Scientist: A lone tyrosine on a helix is the only aromatic residue at our site on the target, a bacterial poly(A) polymerase. The binder is an antibody Fv.

Target: MKIKNITDIDGFFKVIDSCQGKVELITGEGDRLNLKSKLCQYVSLTSILKTDVEIPELELVAYEPEDTEKIIKFLMKG

Starting design: VH: QVQLQQSGTELVMPGASVKMSCKASGYTFKLYYIHWVKQRPGQGLEWIGSIFPYSGTTSHNEKFKGKATLTVDESSSTAYMQLSSLTSEDSAVYFCSRSGFISFPLNYWGQGTSVTVSS VL: DIVLTQSPAILSVSPGERVSFSCRASQNDDIDVHWYQQRTNESPRLIIKYTNELMSGIPSRFSGSGSGTDFTLSINSVESEDIADYYCQQNWDLPLTFGGGTKLELK

Predicted complex (target, then binder):
């Protein structure tokens, strides 16, 4: 699922933390970040997800069906 | 095409400081982390730290806190590393590298800057 | 810090032989590794990312595999241009860490 312009950053990461399985953020350049990894804490995702600059398109992938549903519900409320 | 061009060889005295450069081209400089990696002669690779040019935020291997200072100049698309209080243990080749957009495979590498600390 | 242990330190093989490089992680946290090739007097070169994704321009004789704590780089038919040092790197936590490397030699 494609993402950009997330305004509720704290809510987003709370949903990710509630996920049971792996959740990855993927770019069109093939760059991947496991959002549950410790490395994620060091990437400046807050700036990237607010997207006030032109950035590569981002896709979010959850590997458990229930996690996908949680994330879709969050993204659809806008 | 992405290029990282590093500054030339440094011969320096113990106790001095050196500042080396890594000039980037072929991509949007402010959006990608620049990493610095040390390699002593005949030895492996050791990560020093990184800088995110958009915010200036740095992360360091604890071993290099106080040794290495990372900065950027966005107007010239150049990253810098300063090494302070040099000893013979600092004699090495220092690489700059650009990672991916959101994670840290080191996709592109400069040619390296050799630093020799005279005895 | 996540420690990556590469073994053996040196691989000596004949041209055309299959060779495998081992990288073991100190933690089992759904880690991926990246693999680098470094020829004498050159910069490292990323050859495989995220355990098994071959980089563009790298010959198909190279492959990567593994999960958990055990990761493998393989060359299915070694050529003379493959003589280099090989390093793994973890992509889970800071500080970024590399394995100690494995040197590939021809007999």
């Amino acid at each position: 699922m494609k993402i950009k312009n997330i305004t509720d950053i704290d809510g987003f990461f709370k949903v990710i933390d509630s996920c049971q399985g792996k959740v990855e953020l993927i770019t069109g350049e093939g760059d991947r970040l496991n959002l549950k990894s410790k490395l994620c804490q060091y990437v400046s995702l807050t700036s990237i997800l607010k997207t006030d600059v032109e950035i590569p398109e981002l896709e979010l992938v959850a590997y458990e069906p229930e996690d996908t549903e949680k994330i879709i519900k969050f993204l659809m409320k806008g | 095409q992405v290029q990282l061009q590093q500054s030339g060889t440094e011969l320096v005295m113990p106790g001095a400081s050196v500042k080396m450069s890594c000039k980037a081209s072929g991509y949007t400089f402010k959006l990608y982390y620049i990493h610095w990696v040390k390699q002593r002669p005949g030895q492996g690779l050791e990560w020093i730290g990184s800088i995110f040019p958009y915010s200036g935020t740095t992360s360091h291997n604890e071993k290099f806190k106080g040794k290495a200072t990372l900065t950027v100049d966005e107007s010239s698309s150049t990253a810098y590393m300063q090494l302070s209080s040099l000893t013979s243990e600092d004699s090495a080749v220092y690489f700059c590298s650009r990672s991916g957009f959101i994670s840290f495979p080191l996709n592109y590498w400069g040619q390296g800057t050799s630093v020799t600390v005279s005895s | 810090d996540i420690v990556l242990t590469q073994s053996p330190a040196i691989l000596s093989v004949s041209p055309g032989e299959r060779v495998s490089f081992s990288c073991r992680a100190s933690q089992n946290d759904d880690i991926d590794v990246h693999w680098y090739q470094q020829r004498t007097n050159e910069s490292p070169r990323l050859i495989i990312k995220y355990t098994n994704e071959l980089m563009s321009g790298i010959p198909s004789r190279f492959s990567g595999s593994g999960s958990g704590t055990d990761f493998t780089l393989s060359i299915n038919s070694v050529e003379s241009e493959d003589i280099a040092d090989y390093y793994c790197q973890q992509n889970w936590d800071l500080p970024l860490t590399f394995g100690g490397g494995t040197k590939l030699e021809l007999k």

Colleague: All structures and binding outcomes here are computational estimates, with nothing measured. Numbering is sequential along each chain. H: and L: mark the heavy and light chains, and unprefixed residues, like that tyrosine, Y42, are the target's.

Scientist: The first candidate is H:S55T, in CDR-H2, where the serine grazes S44. What happens?

Colleague: It is predicted to be tolerated, without benefit, so the starting design stays. Threonine only brushes S44 and S47, so its extra methyl probably adds little.

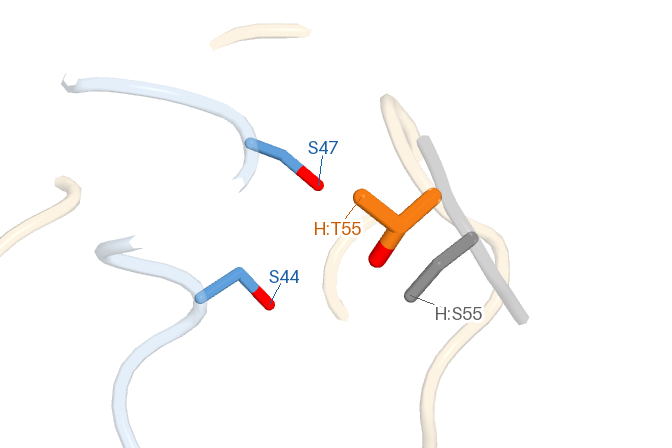
H:S55T beside S44 and S47, with old side chains gray, new ones orange and target residues blue. Only one of the repeated predictions is pictured each time, with dashes for its possible hydrogen bonds; some don't hold up in repeat predictions, and the text doesn't count them.

Scientist: What about H:L31M, H:F52Y and H:G100K together? H:L31 skims V53, E54 and I55, H:F52 rests on S44, and H:G100 grazes D31.

Colleague: The calculation strongly disfavors them. No reliable bound arrangement emerges, and we cannot tell which change is responsible.

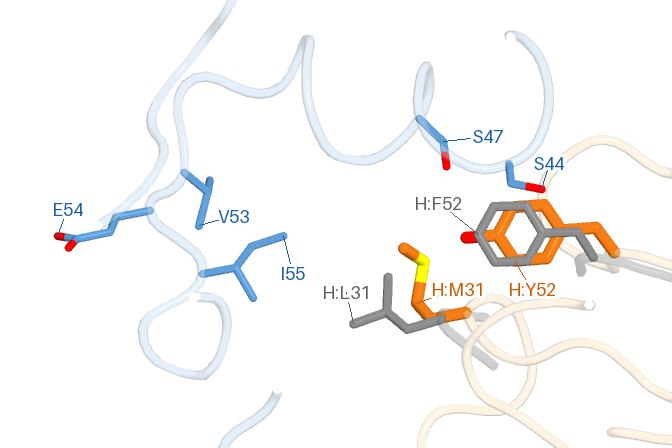
H:F52Y and H:L31M with S44, S47, V53, E54 and I55.

Scientist: And H:G100D alone, replacing that CDR-H3 glycine near D31?

Colleague: The calculation is indifferent, and the change is not kept. The aspartate packs against D31, but their like charges may cancel any gain.

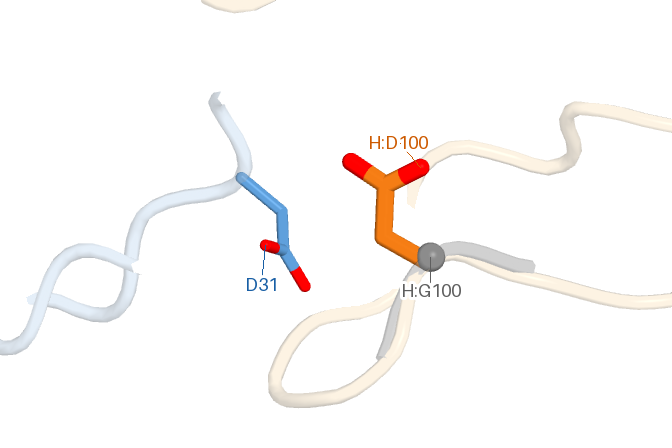
H:G100D beside D31.

Scientist: How does H:S59D fare? This CDR-H2 serine lightly touches Y42.

Colleague: It is predicted to be tolerated but no better, so we keep serine. Aspartate touches Y42 just as lightly, suggesting a peripheral position.

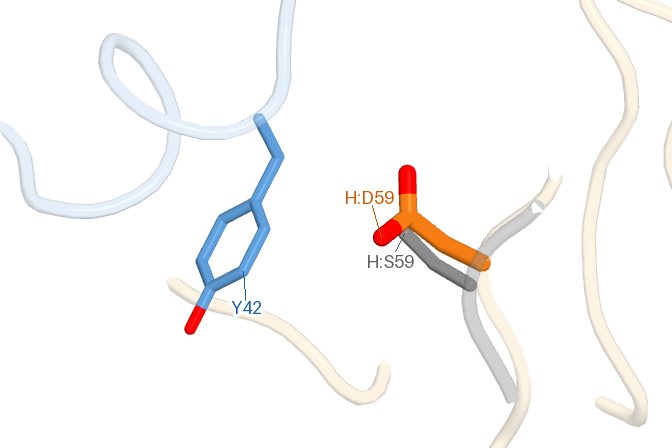
H:S59D beside Y42.

Scientist: Next come H:Y54L, L:V33L and L:W92G. H:Y54 lies against S47 and V53, and L:V33 has no steady contact. L:W92, in CDR-L3, packs on S37 and makes backbone hydrogen bonds with K38 and L39.

Colleague: The set is predicted to be advantageous and becomes the best design so far. H:L54 meets S47 and T51, L:L33 still lacks steady contact, and L:G92 only grazes K38 and L39. H:K30 and H:L31 now pack on V53, and H:F52 on I48. Shedding two bulky rings may let the loops settle differently, though no single change can be credited.

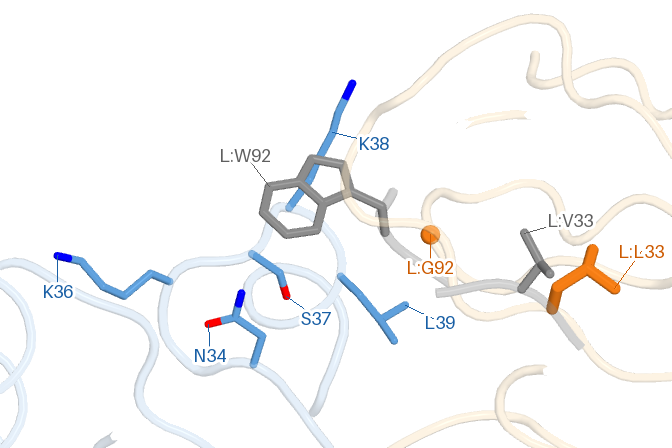
L:W92G and L:V33L with N34, K36, S37, K38 and L39.

Scientist: On that background, what does L:D32I do? The CDR-L1 aspartate brushes R32 and L39.

Colleague: It is disfavored. Isoleucine holds no steady contact, and a salt bridge gained between L:D29 and K38 does not compensate. An acid may better suit the neighborhood of positive R32.

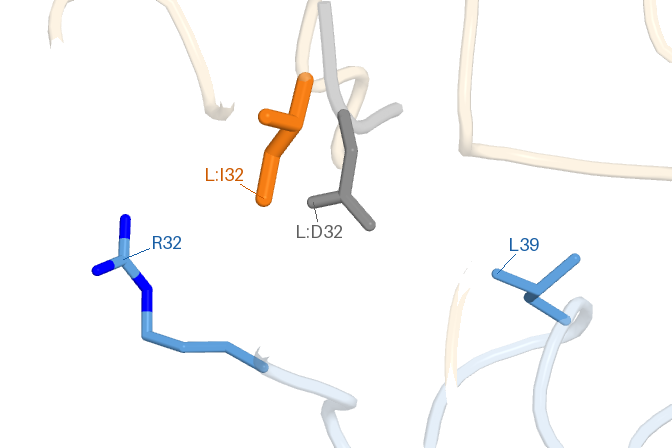
L:D32I with R32 and L39.

Scientist: Consider H:L31G, H:F101Y and L:N91D. H:L31 packs on V53 and I55, H:F101 on T27, I48, P56 and L58, and L:N91 on L39.

Colleague: Together they are predicted to be damaging. The tyrosine keeps the ring's contacts and adds a hydrogen bond to the P56 backbone, while L:D91 still meets L39. Glycine loses the V53 and I55 packing, a plausible cost, though the changes are not separated.

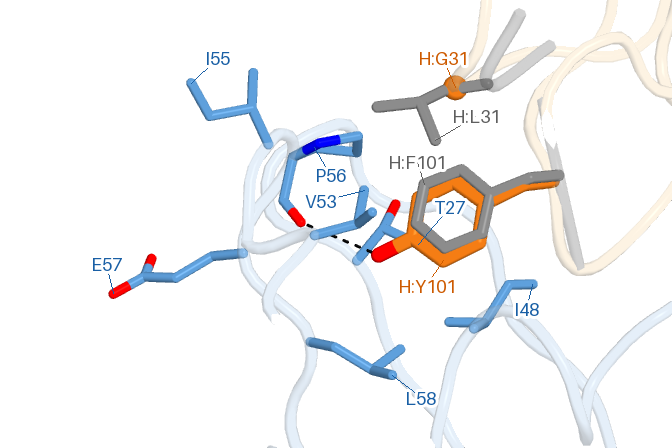
H:F101Y and H:L31G with T27, I48, V53, I55, P56, E57 and L58.

Scientist: What of H:S55D? The serine now brushes both S44 and S47.

Colleague: The calculation favors it, making this the best design so far. Aspartate hydrogen-bonds to both serines and packs against S47. Its carboxylate can accept bonds from two hydroxyls, which probably explains why it helps where threonine does not.

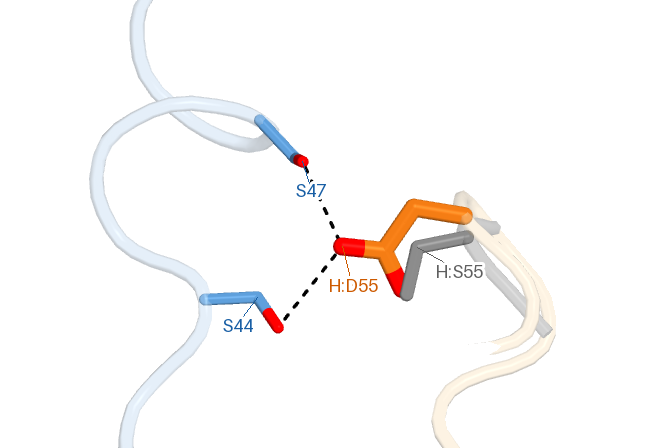
H:S55D with S44 and S47.

Scientist: Now L:N91E, where the CDR-L3 asparagine sits against L39?

Colleague: That is predicted to be damaging. Glutamate still packs on L39, but H:S103 loses its hydrogen bond to the R32 backbone. A longer, charged side chain may sit poorly beside the leucine.

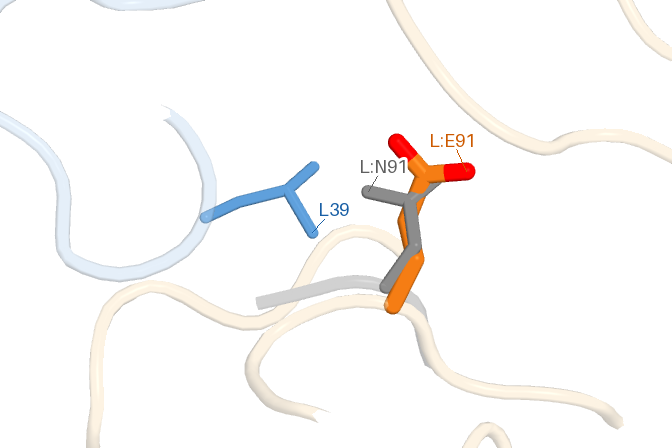
L:N91E beside L39.

Scientist: And H:F52A? The CDR-H2 ring covers S44 and I48.

Colleague: The calculation disfavors it. Alanine hardly reaches S44 and loses I48, so the ring's hydrophobic coverage seems to matter.

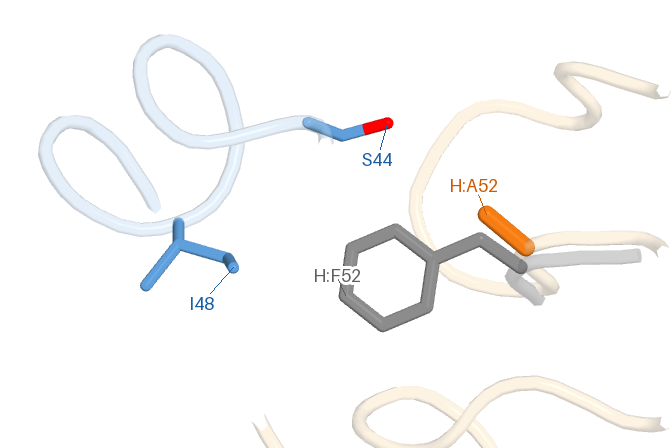
H:F52A with S44 and I48.

Scientist: What happens with H:F101E, at the CDR-H3 ring touching T27, I48, P56 and L58?

Colleague: It too is disfavored. Glutamate retains only I48, probably leaving a largely nonpolar patch poorly filled and placing a charge against it.

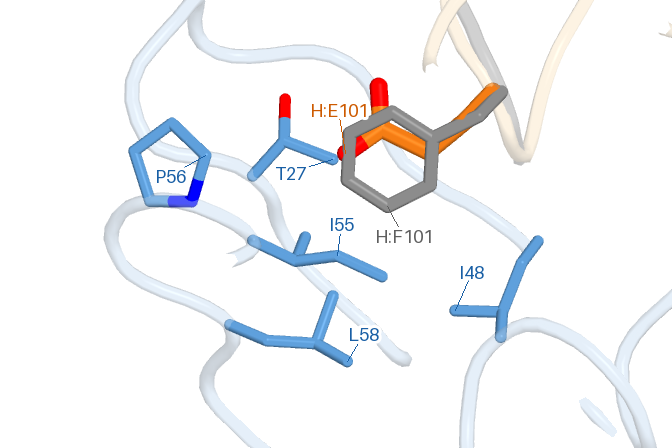
H:F101E with T27, I48, I55, P56 and L58.

Scientist: Its neighbor packs on L25, T27, D31, R32 and L33. How does H:I102D do?

Colleague: It is predicted to be severely damaging, with no dependable complex modelled. Burying a carboxylate among leucines and beside acidic D31 is probably very costly.

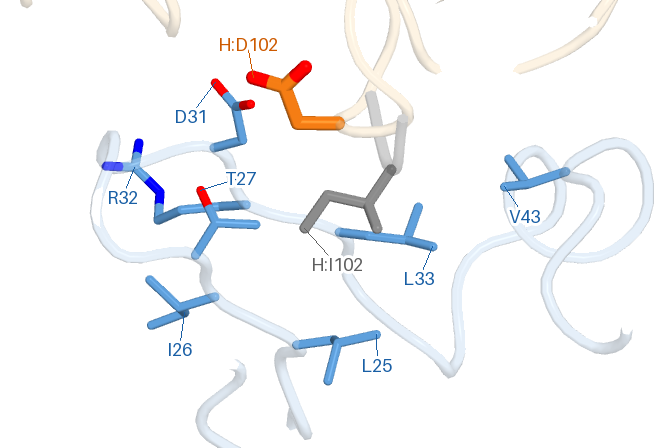
H:I102D with L25, I26, T27, D31, R32, L33 and V43.

Scientist: Further along CDR-H3, H:N107 grazes E29. What about H:N107E?

Colleague: This change is predicted to be advantageous and joins the best design so far. The glutamate lies near the like charge of D31, so its own contacts do not explain the gain. The effect may be indirect: H:Y32 gains packing and a hydrogen bond with E29, and H:Y33 bonds to the Y42 backbone, although H:I102 loses some packing.

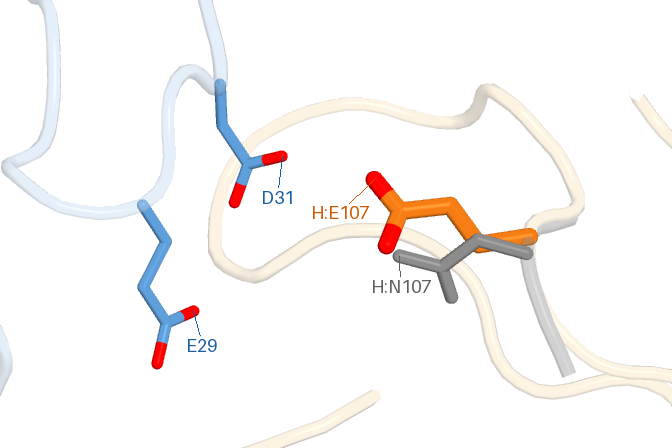
H:N107E with E29 and D31.

Scientist: And H:D55T, replacing the aspartate bonded to S44 and S47?

Colleague: The calculation disfavors it. Threonine merely brushes the serines and both hydrogen bonds disappear, supporting the idea that they give aspartate its edge.

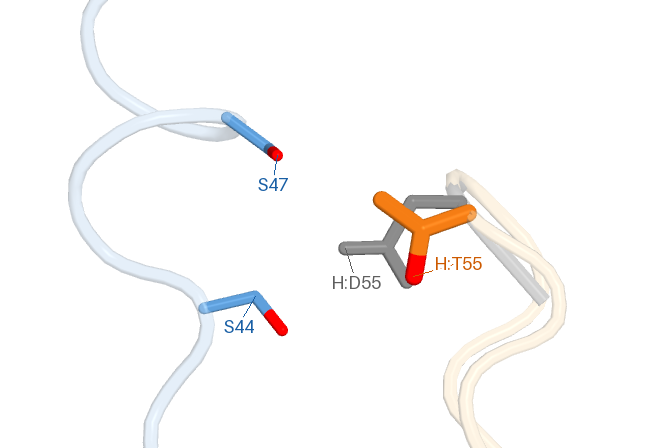
H:D55T with S44 and S47.

Scientist: What about L:N91I? The asparagine now only grazes L39.

Colleague: Predicted to be damaging. Isoleucine gets no better hold on L39, and L:G92 loses its backbone hydrogen bond to that residue. Since glutamate is also disfavored, asparagine may help shape the loop.

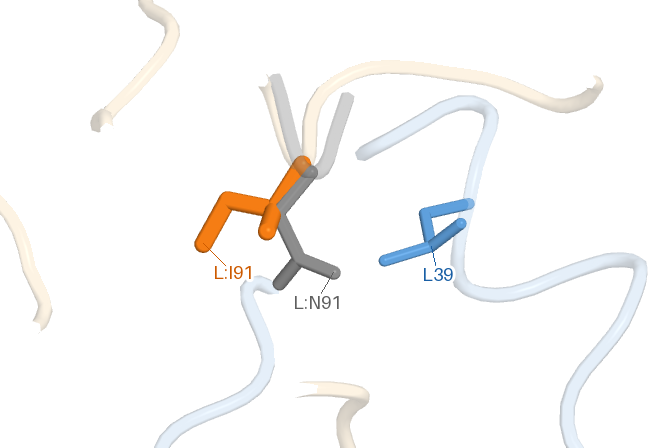
L:N91I beside L39.

Scientist: How does H:L54R fare, where leucine packs on S47 and T51?

Colleague: It is strongly disfavored. Arginine hydrogen-bonds to T51 and the S47 backbone, but H:D55 loses its packing on S47, and H:Y32 its packing on E29. The long side chain may unsettle the fit, though these contacts hardly explain so large a drop.

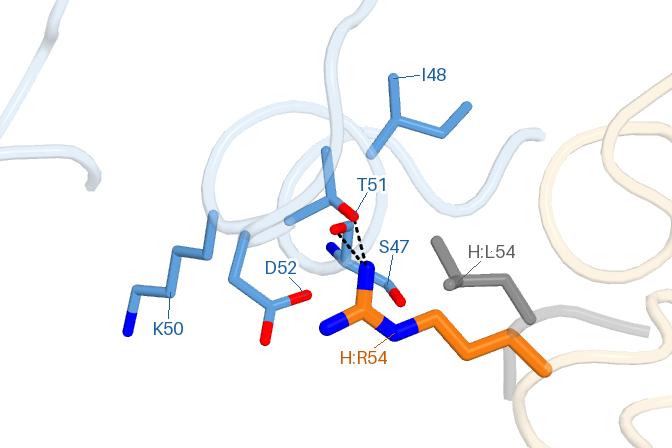
H:L54R with S47, I48, K50, T51 and D52.

Scientist: Which design comes out best overall?

Colleague: The one carrying H:Y54L, H:S55D, H:N107E, L:V33L and L:W92G. It is predicted to be far better than the start, with a confidently modelled interface.

Final design: VH: QVQLQQSGTELVMPGASVKMSCKASGYTFKLYYIHWVKQRPGQGLEWIGSIFPLDGTTSHNEKFKGKATLTVDESSSTAYMQLSSLTSEDSAVYFCSRSGFISFPLEYWGQGTSVTVSS VL: DIVLTQSPAILSVSPGERVSFSCRASQNDDIDLHWYQQRTNESPRLIIKYTNELMSGIPSRFSGSGSGTDFTLSINSVESEDIADYYCQQNGDLPLTFGGGTKLELK

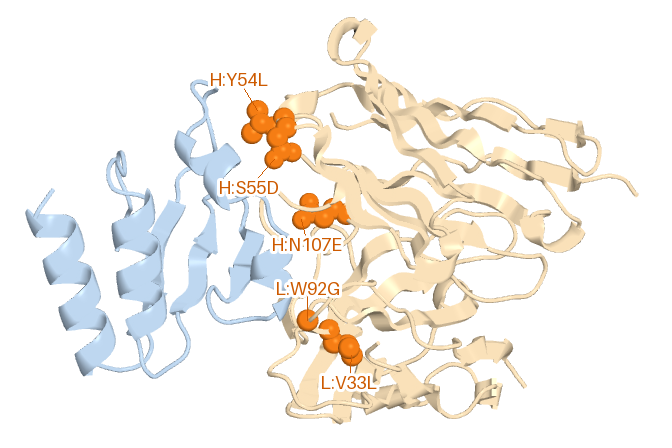
The final complex, with the target pale blue, the binder pale orange and changed side chains as orange spheres.

Scientist: So what does this target want from a binder?

Colleague: The predictions favor a hydrophobic CDR-H3, with H:I102 against L25, T27 and L33, and the H:F101 ring against I48, I55 and P56. In CDR-H2 they favor phenylalanine at H:52 over S44 and I48, leucine rather than arginine at H:54, and aspartate at H:55 to bond with S44 and S47. They also prefer glutamate at H:107, aspartate at L:32 and asparagine at L:91, for less clear reasons.

Other modelled contacts go untested: H:F104 and L:L94 cover L39, H:Y33 bonds to Y42 and S44, and L:E53 and L:D29 form salt bridges with R32 and K38.

The calculation argues against acids at H:101 or H:102, against stripping the H:52 ring, and against assuming that an extra hydrogen bond makes a better design.